# Tuning a minibinder against a HIT domain protein

The surface covered by this minibinder was a stretch of exposed β-strand, flanked by helices and loops, on a HIT domain-containing protein from Hyphomicrobiales. The strand was largely hydrophobic, with charged side chains scattered around it.

Target sequence: MKSSFVLDSRLEMESFPVVGLGLSDVRLMNDCRWPWLILVPRIAQAEEIHHLIFDDQLALLAEINEVAVALEAITGCFKVNIAALGNLVRQLHIHIIARNEDDANWPNPVWGFGERQVYKNGQDRNLVRQLQLKLDQA

Starting binder, 64 residues: MRYRYTAIFLDEFEKDDIKYYIYALIIKDDEGEYIEIRIYASNGDVIFIKIIDGNRVKVEIYKR

This is the structural model for those sequences.
């Protein structure tokens, strides 16, 4: 019996949906300390980039670039951090995070710092809408 | 088959300490444009509501 793609429940519980691109779901992590996106390729049982067939690796890289450009344009950030870290959630997902020199935990990565601060007062929906407008144009 | 979508937030509600978020996904693929309703729950459950034949729906529930 062939398995289909199902988003890991921890990723689902910790993020909001934004758009689906040709290959990947784009989601906003529910942590307002940083504009923090994840891309989840809709490929069943995918865990590592190097396990994907080459055409999917190319598609994923193109989508990472598309999302990073949109995020930078919306946030005006100083840097974008891009990483794949699957030690806890093994399902392949790519972090794309807008960073500024005055943001929480600069210059260190966001992982392991403090406690998650969930979005409030509709700020998540505003950011999601801006992302949707940029990514629908791409 | 590859497809794209935009996730439109519709509403949210809470029942028995579980928060539910209701989205309309506007899906675009090679065959056209379709709407799927998707409900995400704070306990990890996901509900898919897909339209079949224009007047019936298929409901899929993924429980955690």
């Amino acid at each position: 019996m062939k398995s289909s793609f199902v988003l890991d429940s921890r990723l689902e519980m910790e993020s909001f949906p934004v758009v689906g691109l040709g290959l990947s779901d784009v989601r906003l992590m529910n942590d307002c300390r940083w504009p923090w996106l994840i891309l989840v390729p809709r490929i069943a049982q995918a865990e590592e980039i190097h396990h994907l067939i080459f055409d999917d690796q190319l598609a994923l890289l193109a989508e990472i670039n598309e999302v990073a450009v949109a995020l930078e344009a919306i946030t005006g950030c100083f840097k974008v951090n891009i990483a794949a870290l699957g030690n806890l959630v093994r399902q392949l997902h790519i972090h794309i995070i807008a960073r500024n020199e005055d943001d929480a935990n600069w210059p260190n990565p966001v992982w392991g710092f403090g406690e998650r601060q969930v979005y409030k007062n509709g700020q998540d929906r505003n950011l999601v809408r801006q992302l949707q407008l940029k990514l629908d144009q791409a | 088959m590859r497809y794209r979508y935009t996730a439109i937030f519709l509403d949210e509600f809470e029942k028995d300490d579980i928060k539910y978020y209701i989205y309309a996904l506007i899906i675009k693929d090679d065959e056209g444009e379709y709407i799927e309703i998707r409900i995400y729950a704070s306990n990890g459950d996901v509900i898919f509501i897909k339209i079949i034949d224009g007047n019936r729906v298929k409901v899929e529930i993924y429980k955690r």

Structures and outcomes alike came from computation, and none was measured. In each trial a script mutated the template, meaning the best design so far, and the variant was compared with it.

## Trial 1: R4->M/A7->E/N43->D

These mutations were computed to be strongly unfavorable, and the variant could not be placed reliably. Binder R4 had formed a salt bridge with target E66, which methionine cannot do. Binder A7 had sat against target P17 and paired its backbone with V18, a spot that may have been too tight for glutamate.

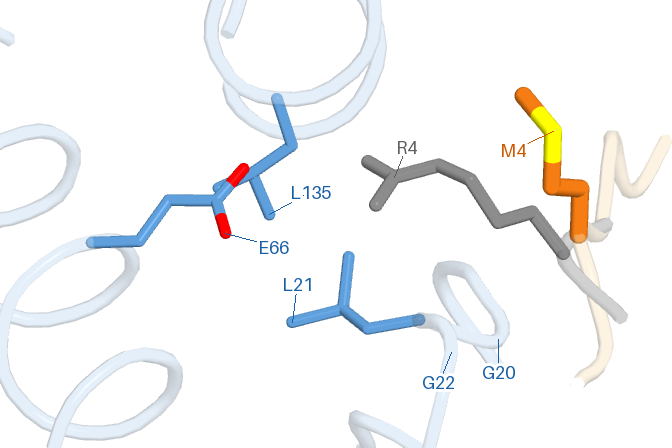
R4->M, overlaid on the earlier pose near target L21, E66 and L135, with the old side chain gray, the new one orange and target residues blue. Here and below, any dashes link polar atoms that lie close in one sampled model; the text follows the consensus of the predictions, so the two can differ.

## Trial 2: A7->R/F9->Y/R64->V

This set was computed to be highly unfavorable, leaving no dependable pose. In the template, binder F9 had rested on target R125, and binder R64 on target S9. A long arginine replacing A7 could have disrupted the backbone pairing, although its effect was not isolated.

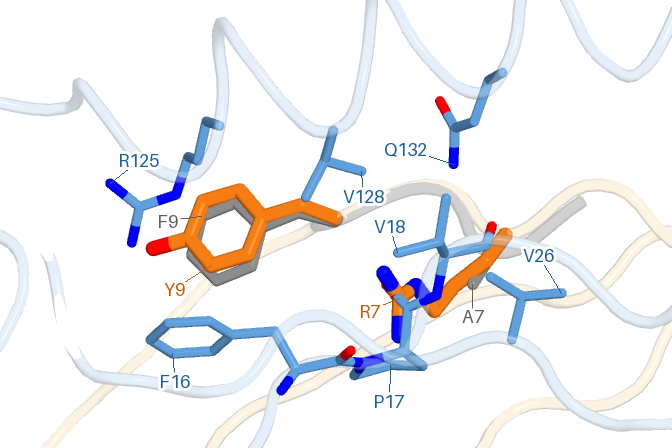
A7->R/F9->Y, overlaid on the earlier pose near target P17, V18, R125 and Q132.

## Trial 3: Y3->R/A7->P/A41->S/N43->D

The computed effect was very unfavorable, and the binding mode became uncertain. Proline lacks the amide hydrogen used in strand pairing, making it a doubtful partner for target V18. Binder Y3 had also lain against target R42, where arginine would bring like charges together.

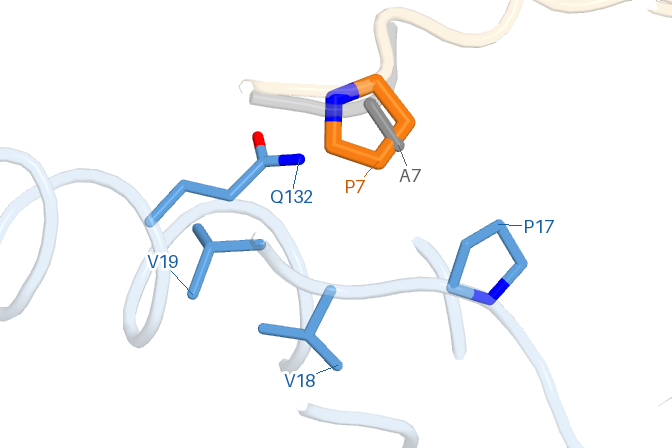
A7->P beside target P17, V18, V19 and Q132.

## Trial 4: K15->I/Y21->R

The pair was computed to be favorable, and the variant became the template. On the binder's second strand, Y21 had made no steady contact, whereas R21 reached target F16. Arginine's flat, charged tip suits aromatic rings, a plausible source of the gain, since binder position 15 had no lasting contact either way. Elsewhere, binder R64 gained a salt bridge to target E12, while binder R4 lost its bridge to E66.

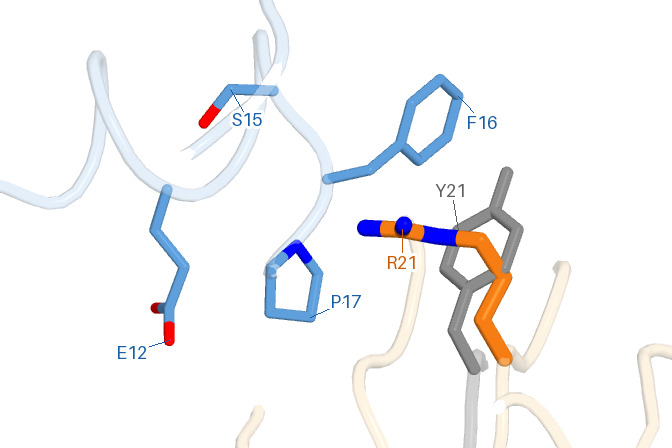
Y21->R with target E12, S15, F16 and P17.

## Trial 5: R4->S/F9->D

These first-strand mutations were computed to be strongly unfavorable. Binder S4 still touched target L21, and binder D9 even added a salt bridge to target R125. Binder R64 lost its hydrogen bond to the target's L7 backbone, but the contacts did not readily explain so large a setback.

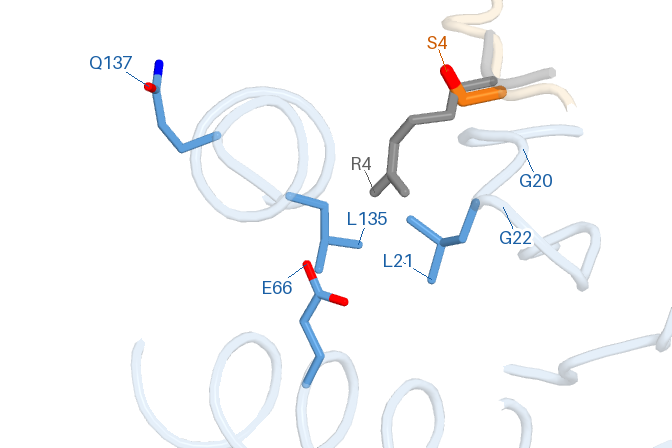
R4->S near target L21, E66 and L135.

## Trial 6: Y3->L/Y5->S

Replacing both tyrosines was computed to be highly unfavorable. Their backbone hydrogen bonds survived, but binder L3 lost the side-chain contacts with target R42. Binder S5 hydrogen-bonded to target G20, yet gave up the ring's packing across V19, G20 and D25 and the hydrogen bond to D25. Backbone pairing alone was apparently not enough.

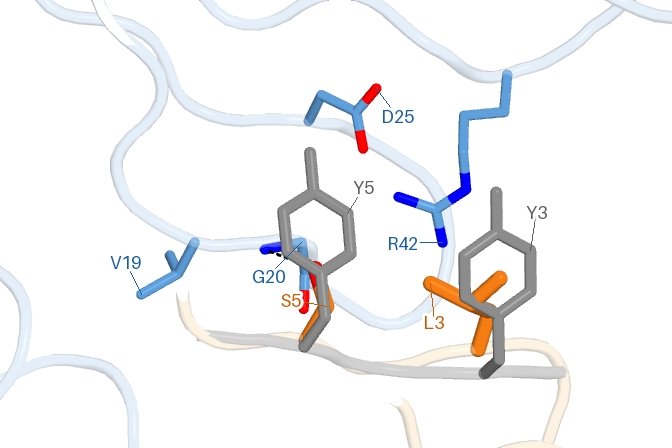
Y3->L/Y5->S with target V19, G20, D25 and R42.

## Trial 7: I15->E/R21->Y/Y34->H/E60->R

This combination was computed to be unfavorable. Restoring tyrosine at binder position 21 removed the contact with target F16, while the other mutated sites had no steady contacts before or after. A new salt bridge from binder K28 to target D136 evidently did not compensate. The result fitted a useful role for R21 without proving it.

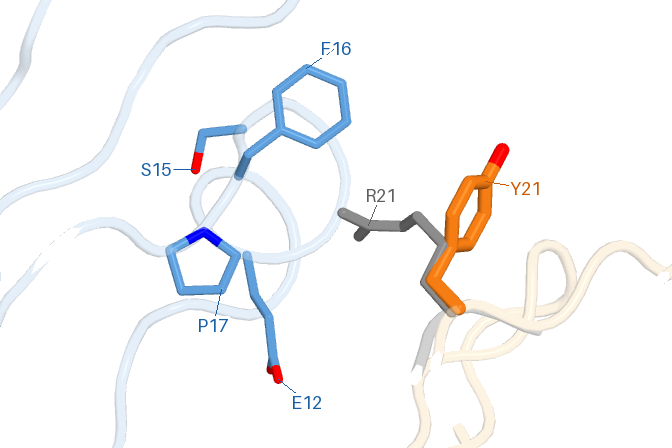
R21->Y near target F16 and P17.

## Trial 8: Y5->W/T6->S/Y23->W

The variant was computed to be very unfavorable and had no trustworthy pose. Binder Y5 had hydrogen-bonded to target D25, while binder T6 and Y23 had touched target Q132 and P17, respectively. Tryptophan is bulkier than tyrosine and lacks its hydroxyl, so either new ring may have fitted poorly.

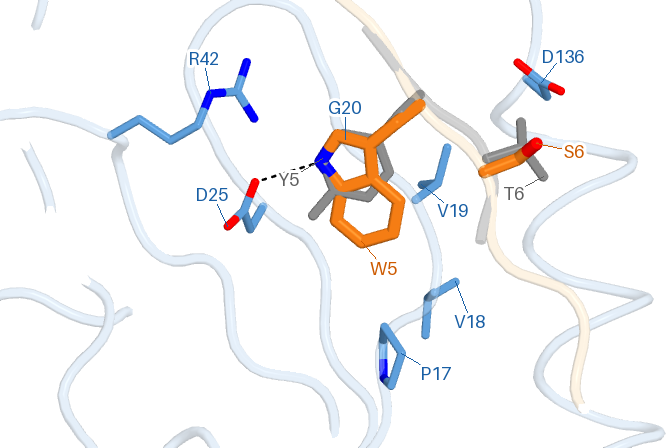
Y5->W/T6->S beside target V19, G20, D25 and D136.

## Trial 9: Y3->F/R4->A/Y40->F/V46->N

Together, these were computed to be strongly unfavorable. Binder F3 stayed against target R42 but lost the side-chain hydrogen bond, and binder A4 only grazed target L21. Binder F40 still touched target E12, and binder N46 gained a hydrogen bond to it. Thinner contacts at positions 3 and 4, along with binder R64's lost polar contacts, may have outweighed that gain.

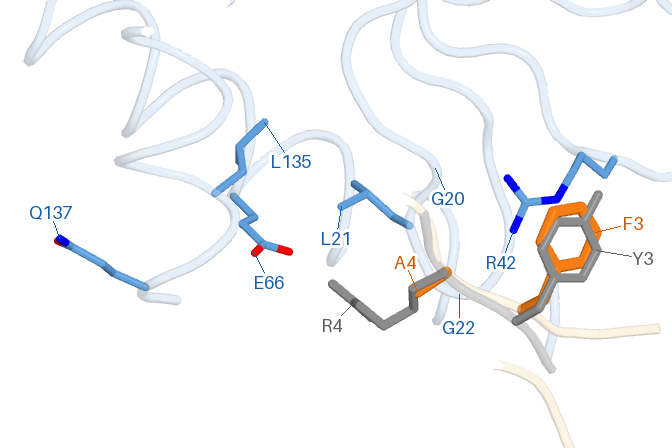
Y3->F/R4->A with target G20, L21 and R42.

## Trial 10: T6->I/K19->T/R64->N

All three were carried forward after the set was computed to be favorable. Binder I6 kept threonine's contact with target Q132 and extended to D136, suggesting that a larger, nonpolar side chain filled this space better. Binder N64 traded arginine's contacts for a hydrogen bond to target S9, and binder position 19 remained without a steady partner. The gain came despite a lost salt bridge between binder E12 and target R125.

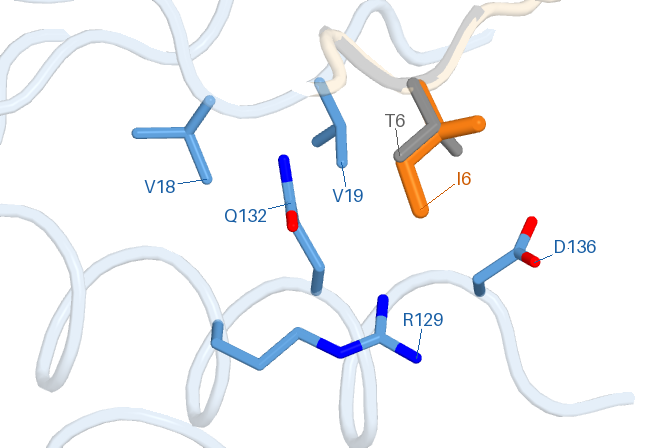
T6->I near target V19, Q132 and D136.

## Trial 11: Y5->L/Y23->V/Y40->K/S42->Q

The outcome was computed to be highly unfavorable, with no reliable placement of the binder. The mutations stripped away the ring covering target V19, G20 and D25, plus both rings against target P17. Losing so much aromatic surface probably mattered, though no single mutation could be blamed.

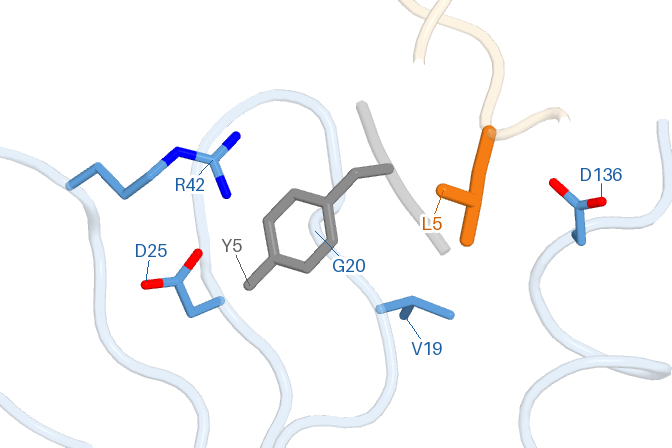
Y5->L, overlaid on the earlier pose beside target V19, G20 and D25.

## Trial 12: R2->T/R4->K/Y5->W/I6->E

Rewriting the binder's N-terminal stretch was computed to be very unfavorable, and the pose was left unresolved. Tryptophan again removed the hydroxyl suited to target D25. Glutamate at binder position 6 would also have put a negative charge near target D136, a possible source of repulsion.

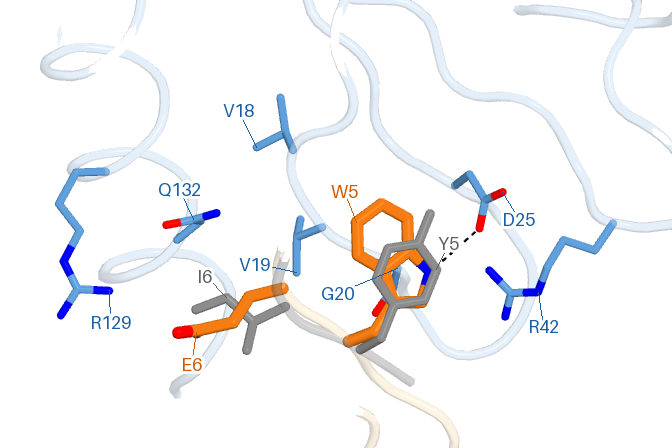
Y5->W/I6->E with target V19, D25 and Q132.

## Trial 13: R2->S/Y40->W

This pair was computed to be unfavorable. Binder position 2 made only glancing contact before and after. On the binder's third strand, Y40 had leaned on target E12 and P17, whereas W40 merely brushed E12, suggesting that the larger ring could not settle in the same place.

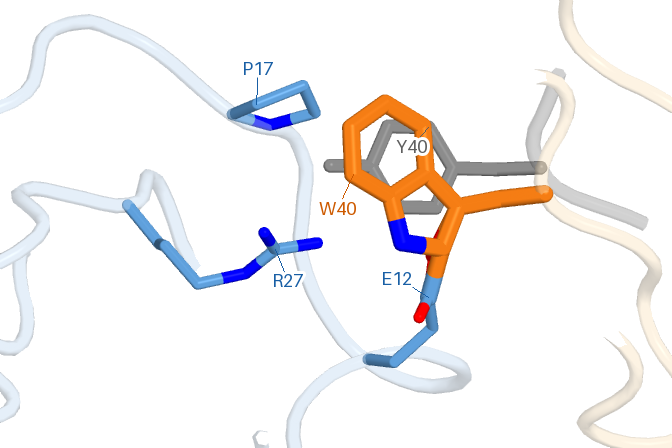
Y40->W near target E12, P17 and R27.

## Trial 14: L25->F/E31->D/F48->V/I52->L

Computed to be favorable, these mutations entered the template. Only binder F25 gained a steady contact, lying against target P17, and aromatic faces generally pair well with proline rings. Meanwhile, binder Y40 lost its P17 contact, and binder E12 regained its salt bridge to target R125. F25 offered the simplest explanation, but the other mutations could have acted through the fold.

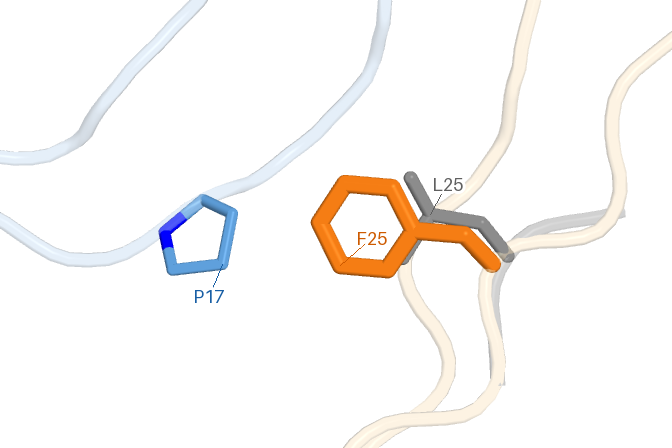
L25->F beside target P17.

## Trial 15: I6->V/R21->M/Y23->F

The three changes were computed to be unfavorable. Binder V6 retained target Q132 and D136 but no longer reached V19, as I6 did in this template. Binder M21 kept target F16 but lacked arginine's salt bridge to D124, while binder F23 still met target P17. Either lost contact could have contributed.

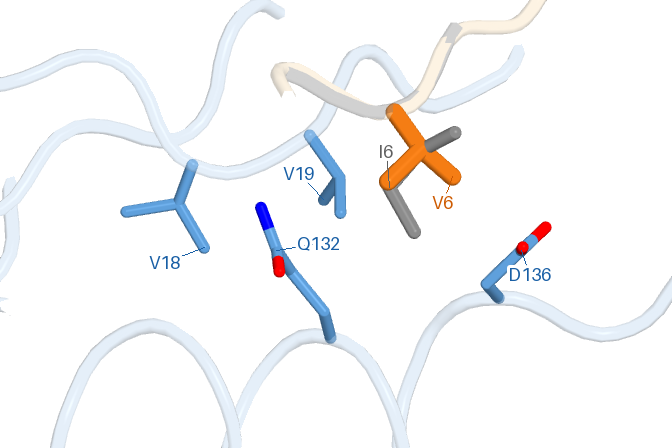
I6->V with target V18, V19, Q132 and D136.

## Trial 16: Y3->A/E12->F/K28->Q/G44->N

This variant was computed to be strongly unfavorable. Binder A3 kept the backbone hydrogen bond to target R42 but had no ring to lay against it. Binder F12 touched target N121 instead of forming a salt bridge with R125, and binder I6 slipped off target V19. These losses plausibly added up.

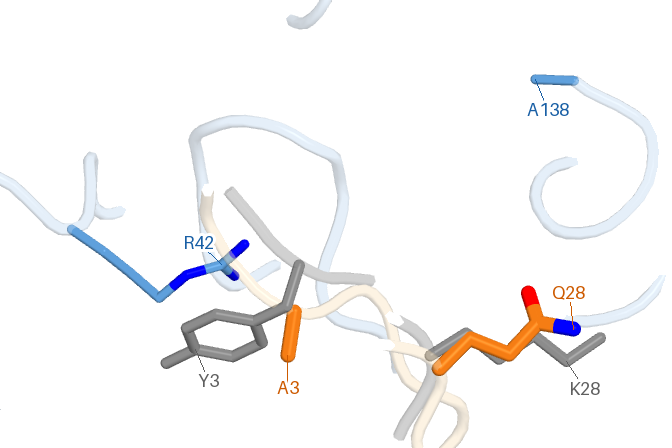
Y3->A/K28->Q with target R42 and A138.

## The final design

The best design came from trial 14 and was computed to be far more favorable than the start. It combined K15->I/Y21->R, T6->I/K19->T/R64->N and L25->F/E31->D/F48->V/I52->L.

Final sequence: MRYRYIAIFLDEFEIDDITYRIYAFIIKDDDGEYIEIRIYASNGDVIVIKILDGNRVKVEIYKN

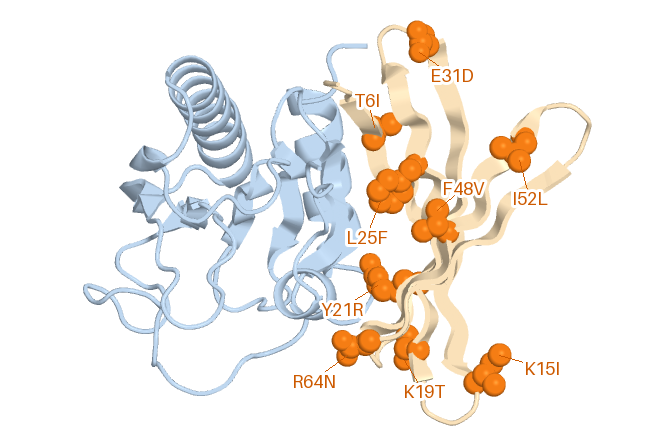
The final complex, with the target pale blue, the binder pale orange and side chains that differ from the start as orange spheres.

## What this target wants from a binder

The predictions favored a first binder strand paired with the target backbone, Y5 with target G20 and A7 with target V18. Along that stretch, they favored tyrosine at position 3 against target R42, a long side chain at 4 over target L21, tyrosine at 5 reaching target D25, isoleucine at 6 among target V19, Q132 and D136, and a small residue at 7.

Around this core, the preferred design placed aromatic rings at binder positions 23 and 25 against target P17, and arginine at 21 against target F16 and D124. Binder F9 and E12 met target R125, binder Y40 rested on target E12, and binder N64 hydrogen-bonded to target S9.

Because mutations always came in groups, these preferences remain inferences. The predictions argued against variants that replaced binder Y3 or Y5, shortened R4, put a charge or proline at 7, or introduced tryptophan at 5, 23 or 40. They generally favored preserving the existing packing over trading it for a new polar contact.